# Fitting a two-helix minibinder to a Nonomuraea hydrolase

One serine stands out in this binding site, set in the glycine-flanked turn where enzymes of this family usually carry their nucleophile. The target is an alpha/beta fold hydrolase from Nonomuraea, possibly one domain of the full protein, and the binder is a 63-residue miniprotein.

Target sequence: MRAVHGRAQSRPVRHDETVLPVAGSLVRAYRAGAGTELVLLHGGRPGGGSGGGPDAGSGGGSGGARQAWEPVWTILARHARVTAPDLPGFGGTPTGGTVPTLTGYAAWLRTFLDACAIDRAALAGMSLGGGIALRAALDMPHRISRVAVCGRLDRRLDGVACPVLVLSGAPCRVADELAAFLCTAKGR

Starting binder: MSESDEEIFEMFFADIQEDLKWLFRRNDPGNTPESRRRRERVRRTFREEFREAWDEWLRRRNR

The predicted pose of the binder on its target:
Amino acid sequence: MRAVHGRAQSRPVRHDETVLPVAGSLVRAYRAGAGTELVLLHGGRPGGGSGGGPDAGSGGGSGGARQAWEPVWTILARHARVTAPDLPGFGGTPTGGTVPTLTGYAAWLRTFLDACAIDRAALAGMSLGGGIALRAALDMPHRISRVAVCGRLDRRLDGVACPVLVLSGAPCRVADELAAFLCTAKGR
Amino acid sequence: MSESDEEIFEMFFADIQEDLKWLFRRNDPGNTPESRRRRERVRRTFREEFREAWDEWLRRRNR
């Protein structure tokens, strides 16, 4: 068994922070990389892979995408054009008019993708973000190519139009598995 | 639907539910009966919409 996958471990990829209008509200997001569009959806819990923890706060924000995805950012950005928004009500993004339901967050994601000029993307989500990703793939299947869900569950949900992968484990292992899942799939 | 699929659903939704507690703390922290009922309605709607999506993906898997 390997303790660490052998992906390149050279230079870190920086987060390009941006703020953009989405449905009449300002959204903070982070971008890096190039190629296939990958959108990362954080969870809400403090610490670890959920975001919003003490580490997130010490990093200059109260929860959100930057802290949640930091452990996997460099690896993913080498394989895709990564975009990670602070979800409405978290980090630097106000709740705005987003209805606090999975359907509401999925509808918000549609407008976010439009604002980013993203026609079709793979999604990776943790906890709440995983629920949003799965719902979005159901509600707007033509916008979502693949879904990976990170959490305590380790299971694959392979589908016809939008494969789903459920992952758990250490951040570096999750990053390697996400990269393999997202980059080896023919359906980019 | 198998019994293990239902267990996975409950574990998955439990993670979502914990995240909802953080959303409420930051955006709807009230401690009145009204605020608690409002949060309960939000949680129920999340569960219903997650159940719909989860069951549909299971159906497609079994196809």

All structures and effects here are computed rather than measured, with each effect reflecting a prediction model's assessment of the interface.

Binder helix 1 runs past the serine, target S127, and nearby glycine-rich loops. Helix 2 crosses target residues P100 to T103 and the helix bearing L134 and R135. Each candidate is compared with the baseline, the best design so far. Substituted residues always belong to the binder, and their contact partners to the target.

## V42Y + W57M

On helix 2, V42 rests against target P100 and W57 against L134. Assuming the binder acquires V42Y + W57M, the complex is predicted to be more stable, and this candidate becomes the baseline.

Y42 keeps the proline contact, while M57 reaches P163 and V164 as well as L134. Binder D19 also gains a hydrogen bond to S127. Flexible methionine may fit this nonpolar patch better than rigid tryptophan, though either substitution could be responsible.

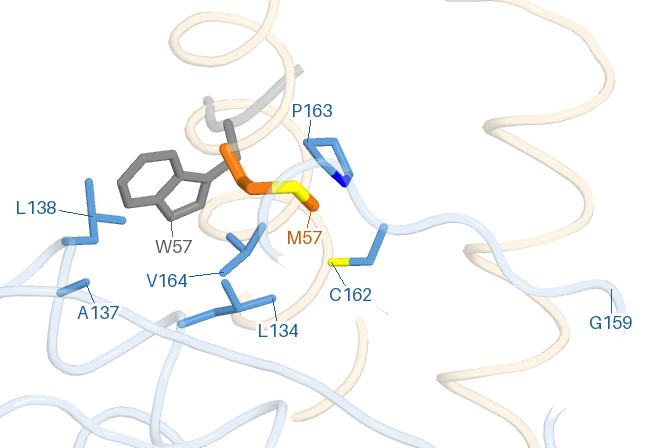
W57M near target L134, P163 and V164, with the old side chain gray, the new one orange and target residues blue. Dashes in these pictures mark polar contacts in a single prediction; some don't hold up in repeat predictions, and the text doesn't count them.

## D19F + E56V

D19, on helix 1, hydrogen-bonds to target S127 and the backbone of G44 and L128, and forms a salt bridge with R152. E56, on helix 2, touches L138. For binding to the target, the pair is predicted to be highly detrimental.

The candidate cannot be placed reliably on the target. A bulky phenyl ring can make none of the aspartate's polar bonds, so D19F is the likelier cause.

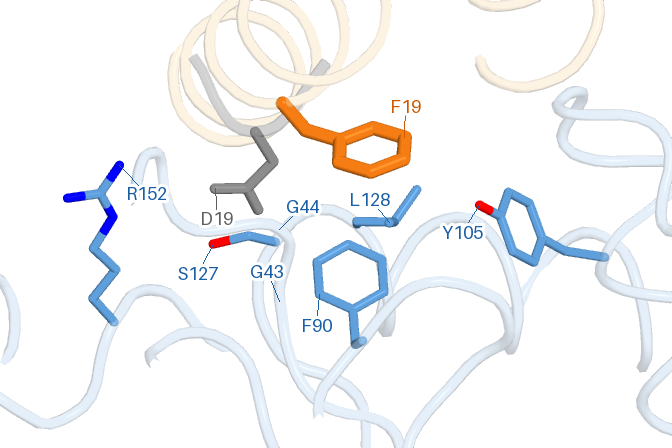
D19F beside target G43, G44, S127 and L128.

## F46L + E49D + E52L + A53Q

Along helix 2, F46 contacts target P100 to L102, Y105 and L128. E49 hydrogen-bonds to the T103 side chain and the backbone of L102 and T103. E52 pairs with R135, and A53 touches L134. As far as binding goes, this set is expected to be very harmful.

No dependable arrangement emerges. Aspartate keeps the charge at position 49 but may be too short to reach its partners. The loss of E52's charge could also contribute.

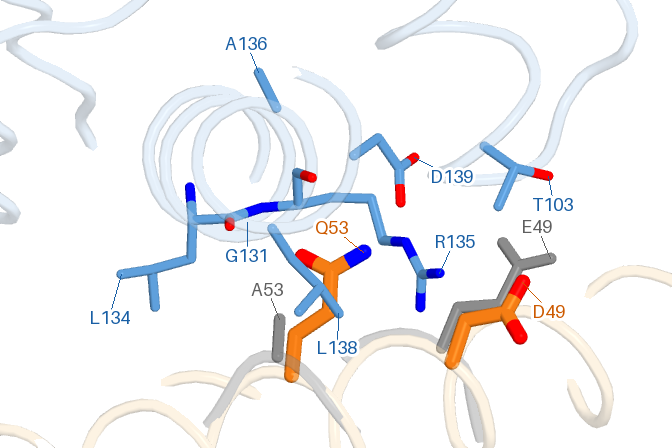
E49D and A53Q, overlaid on the earlier design's pose, near target T103, L134 and R135.

## W22E + L23Y + F46M + R61L

On helix 1, W22 lies against target R45 and P46, and L23 against G89, F90 and Y105. F46 occupies the patch around L102, and R61, near the end of helix 2, touches P163. Together the substitutions likely give a tighter binder in the model, and all four enter the baseline.

Y23 spans G89, F90, T95 and P100, while E22 only grazes the target. M46 keeps T101, L102 and L128, and L61 meets V160. Better coverage of the loops by tyrosine is a plausible explanation, though its effect is not isolated.

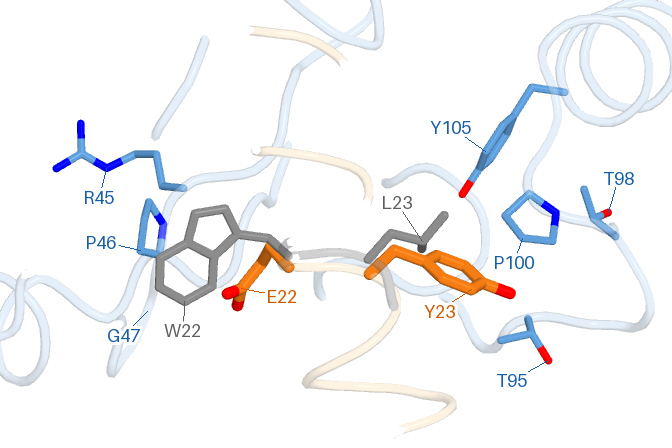
L23Y and W22E near target R45, P46, T95 and P100.

## D19I + E49H

D19 bonds into the turn at target S127, and E49 to L102 and T103. Should D19I + E49H be adopted, the target is predicted to be held far more weakly.

The model finds no convincing complex. Each helix loses a carboxylate suited to accepting backbone hydrogen bonds, and either loss might suffice.

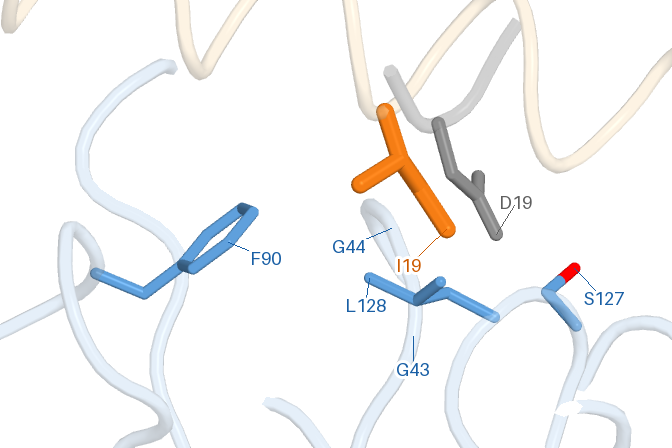
D19I beside target G44, S127 and L128.

## E49Y + E52A

E49 bonds to target L102 and T103, while E52 pairs with R135 and touches L138. With these substitutions, the complex is expected to be much less stable.

The binder's position becomes uncertain. Removing both acids probably costs the hydrogen bonds and the salt bridge together.

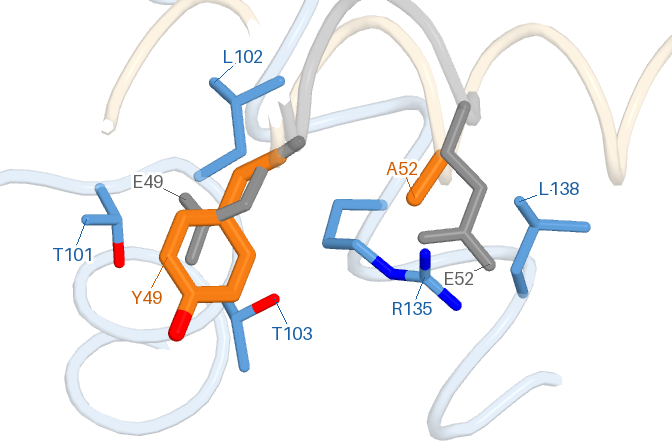
E49Y and E52A near target L102, T103 and R135.

## R25Y + Y42G + E49M + R60L

R25, on helix 1, has no persistent partner, and R60, on helix 2, only brushes target L138. Y42 covers P100 and T101, beside E49's bonds to L102 and T103. For binding, the combination is computed to be severely detrimental.

No trustworthy placement results. Methionine has roughly glutamate's reach without its oxygens, and glycine may also loosen helix 2.

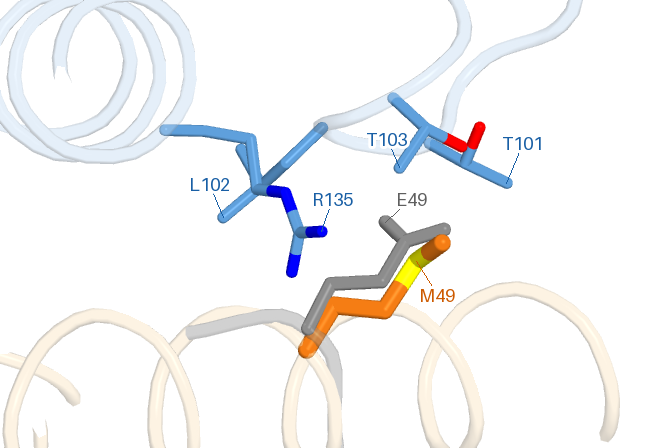
E49M, overlaid on the earlier design's pose, near target T101, L102 and T103.

## F12L + Y42E + E49V + L61I

F12, on helix 1, touches target V149. Y42 covers P100 and T101, E49 bonds to L102 and T103, and L61 meets V160. As far as predicted binding goes, the set is strongly unfavorable.

L12 retains V149 and I61 shifts to C162 and P163, but E42 loses steady contact. V49 touches L102 and R135 without hydrogen bonds, suggesting that nonpolar contact cannot replace them.

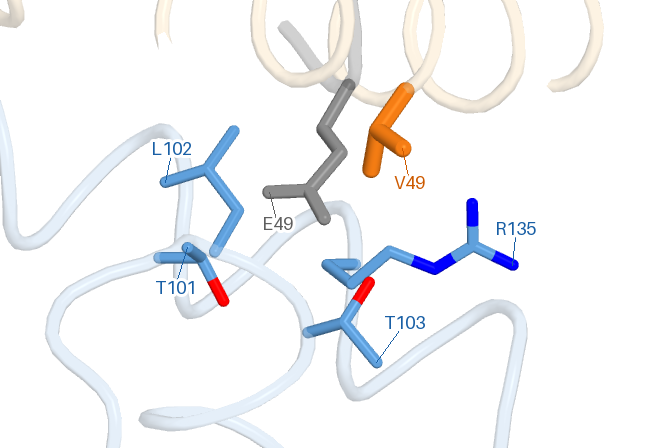
E49V beside target L102, T103 and R135.

## M11R + F12Q + I16T + A53V

On helix 1, M11 touches target R155, F12 touches V149 and I16 touches L128. A53 faces L134. These substitutions likely leave predicted binding neither tighter nor looser, so the baseline stands.

Q12 hydrogen-bonds to the backbone of S127 and C150, and T16 to that of S127 and L128. R11 meets L157, and V53 adds R135 and L138. The new bonds may merely repay the cost of burying polar groups.

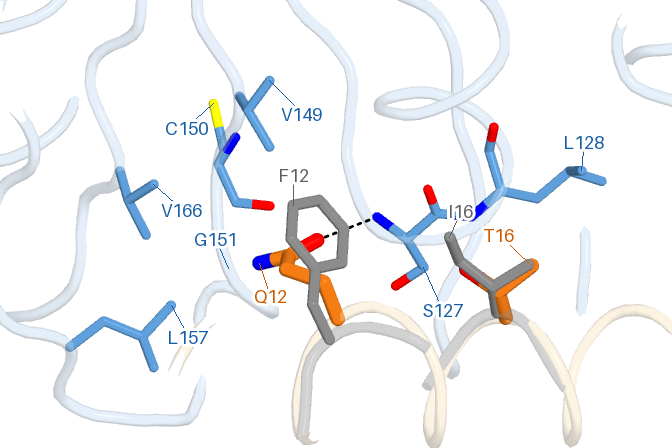
F12Q and I16T near target S127, L128, V149 and C150.

## D15G + R37A + Y42T + L61Q

D15, on helix 1, contacts target S127 and forms a salt bridge with R152. R37, on helix 2, has no regular partner. Y42 covers P100 and T101, and L61 meets V160. Should this set be adopted, the modelled hold is about equally tight, and the baseline is kept.

G15 retains a main-chain hydrogen bond to S127, T42 still touches P100, and Q61 bonds to the V166 backbone. Neither the salt bridge nor the ring at position 42 appears essential.

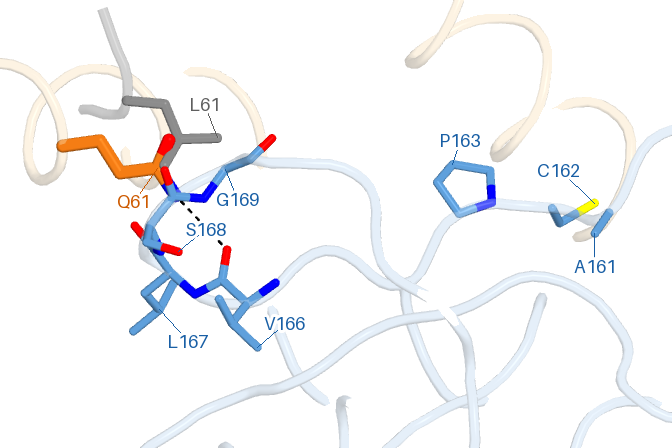
L61Q near target C162, P163 and V166.

## E22S + Y23R + T45S + M46I

E22 skims the target, and Y23 spans G89, F90, T95 and P100. On helix 2, T45 touches T101, while M46 touches T101, L102 and L128. Assuming the binder acquires these substitutions, the predicted complex is far less stable.

R23 hydrogen-bonds to Y105 and the P88 backbone, but binder R26 loses its hold on G89 to G91. S22 and S45 make no lasting contact, and I46 misses L128. The new bonds apparently cannot offset these losses.

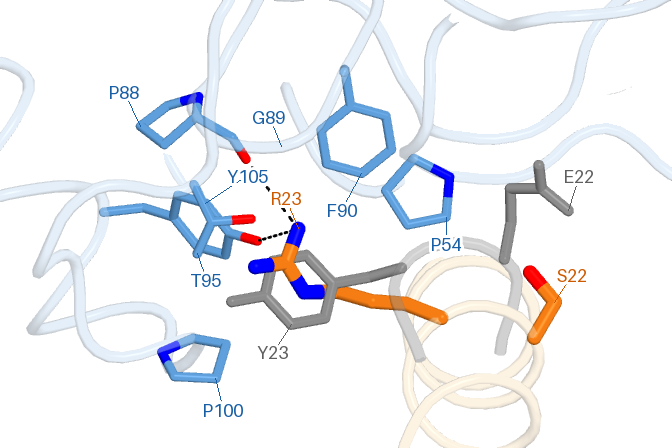
Y23R and E22S near target P88, F90 and Y105.

## I16N + E49L

I16 rests against target L128, and E49 bonds to L102 and T103. For binding, the pair is predicted to be very damaging.

The model settles on no reliable complex. Since polar threonine is tolerated at position 16 in another combination, suspicion falls more on leucine, whose side chain cannot hydrogen-bond.

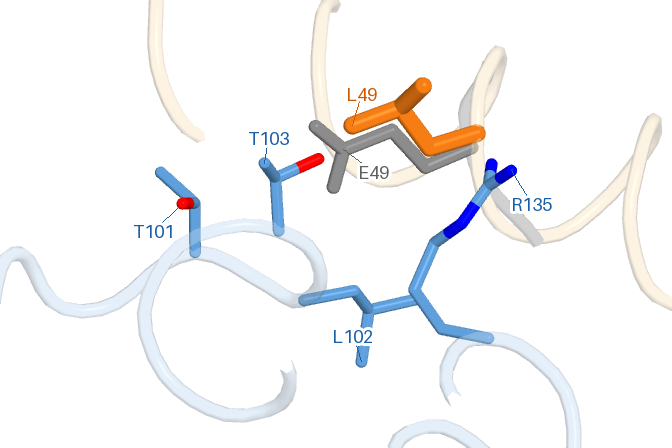
E49L beside target T101, L102 and T103.

## N27T + F50S

N27, on helix 1, hydrogen-bonds to the target's G89 backbone and touches T95. F50, on helix 2, lies against L102 and G131. As far as binding goes, the computed effect is strongly detrimental.

T27 keeps only T95, and S50 scarcely reaches L102. A large ring can fill the space that a target glycine leaves open, whereas serine probably leaves a gap. The lost hydrogen bond may matter too.

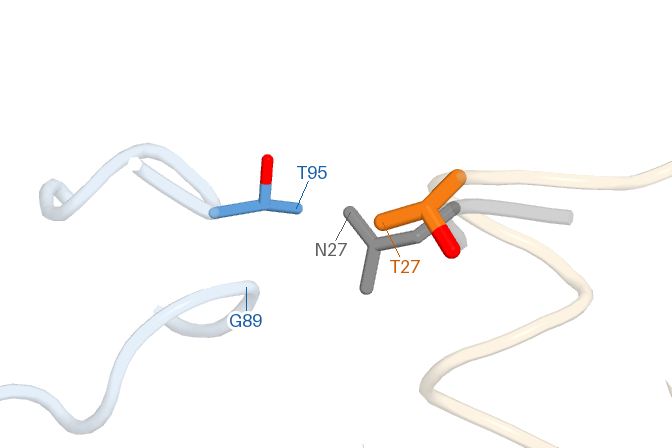
N27T beside target G89 and T95.

## E49F + L61M

E49 bonds to target L102 and T103, and L61 touches V160. In the model, the pair likely makes a much looser binder.

F49 still lies against L102 and T103, but without hydrogen bonds, and M61 has no stable partner. Position 61 loses V160 without penalty in the candidate carrying glutamine there, which points to E49F.

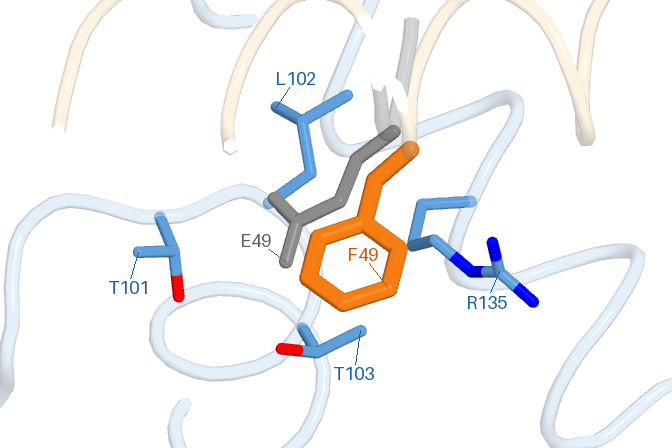
E49F beside target L102 and T103.

## D19E + E56L

D19 nestles against target G43, G44 and L128 and bonds to S127, while E56 touches L138. Should both substitutions be adopted, the target is expected to be held more weakly.

E19 preserves the hydrogen bonds but loses the close fit against L128. L56 keeps L138, though binder E52 loses it. A retained carboxylate may explain why the decline is milder than with phenylalanine or isoleucine at position 19.

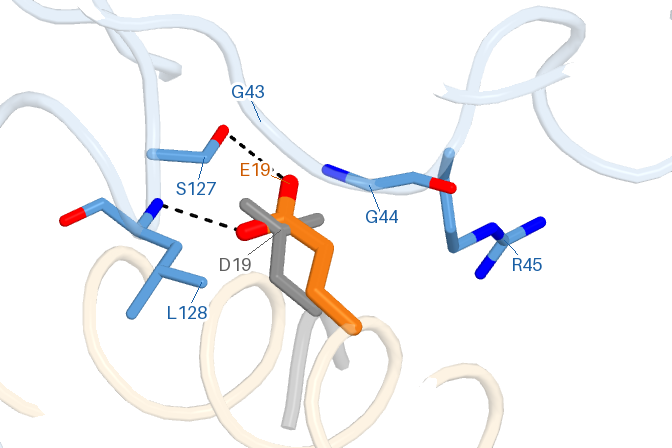
D19E beside target G44, S127 and L128.

## D5P + L20M + M46F + W54L

On helix 1, D5 has no consistent partner and L20 touches target P100. On helix 2, M46 meets T101, L102 and L128, and W54 grazes L134. With this set, the complex is predicted to be less stable.

F46 regains P100 and Y105, M20 shifts to L128, L54 brushes L165, and P5 stays clear. These contacts do not explain the decline, although proline or the loss of tryptophan could disturb the binder's own fold.

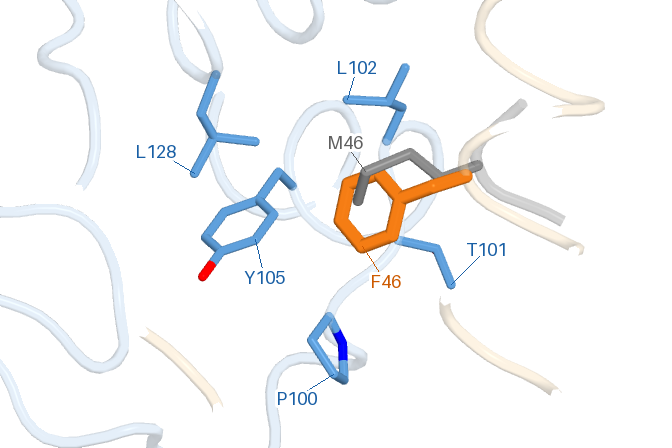
M46F among target P100, L102, Y105 and L128.

## E18R + E49Y

E18, on helix 1, lightly touches target R152, and E49 bonds to L102 and T103. For binding, the modelled effect is sharply detrimental.

R18 brings positive charge close to R152, and Y49 touches L102 and T103 without bonding to them. Repulsion may compound the loss of the glutamate at position 49.

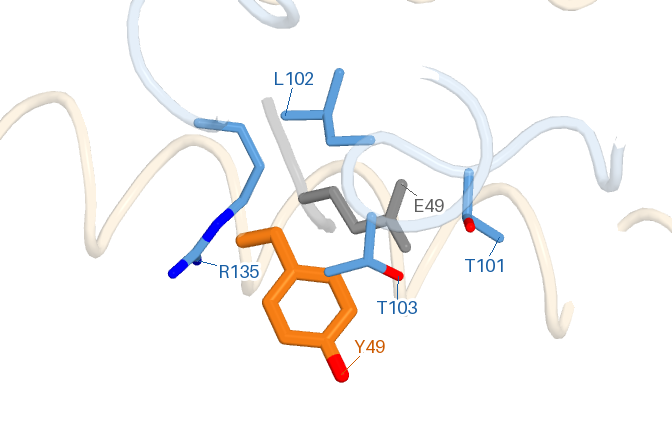
E49Y beside target L102, T103 and R135.

## M11E + M57F

M11 touches target R155, and M57 lies between L134 and V164. As far as predicted binding goes, the pair is neutral, and the baseline is unchanged.

E11 meets L153, while F57 keeps L134 and trades V164 for L165. This nonpolar patch seems to accept more than one shape.

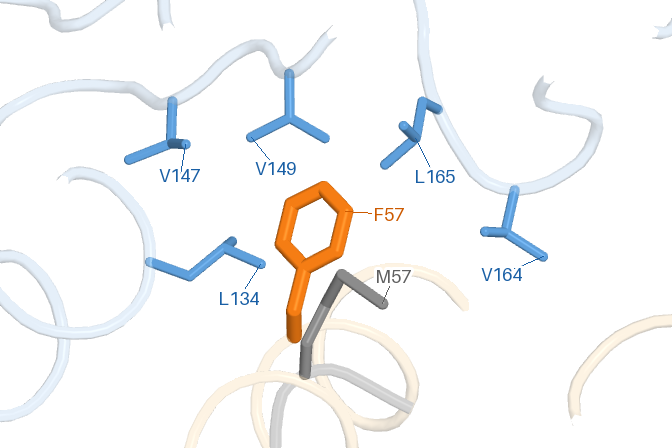
M57F near target L134, V164 and L165.

## What the target favors

The best design carries V42Y + W57M and W22E + L23Y + F46M + R61L. Its modelled interface is confident, and it is predicted to bind far better than the starting design.

Final binder: MSESDEEIFEMFFADIQEDLKEYFRRNDPGNTPESRRRRERYRRTMREEFREAWDEMLRRLNR

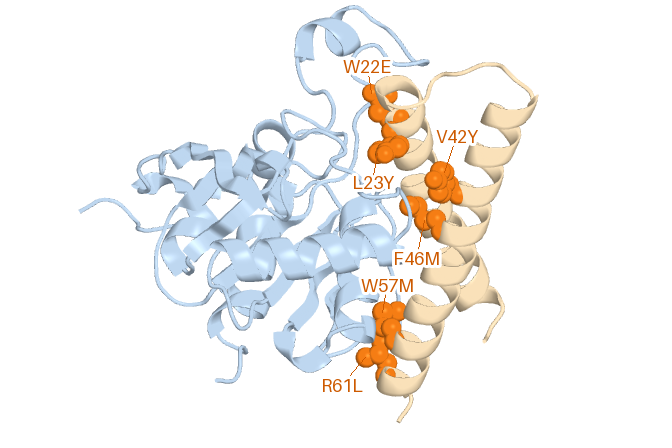
The final complex, with the target pale blue, the binder pale orange and side chains that differ from the start as orange spheres.

The predictions favor a carboxylate anchor on each helix: aspartate at binder position 19 for target G44, S127 and L128, and glutamate at 49 for L102 and T103. Every candidate replacing either fares worse, even when the charge is kept, though none changes these positions alone.

Around the anchors, the models favor Y23 and N27 against the target's G89 loop, M46 and F50 against L102, and methionine or phenylalanine at 57 against L134. These preferences also rest on combined substitutions. Binder positions 11, 12, 15, 16, 42 and 61 accept some variation.

The predictions argue against nonpolar or resized anchors and, more tentatively, against a small residue at 50 or positive charge at 18, beside target R152.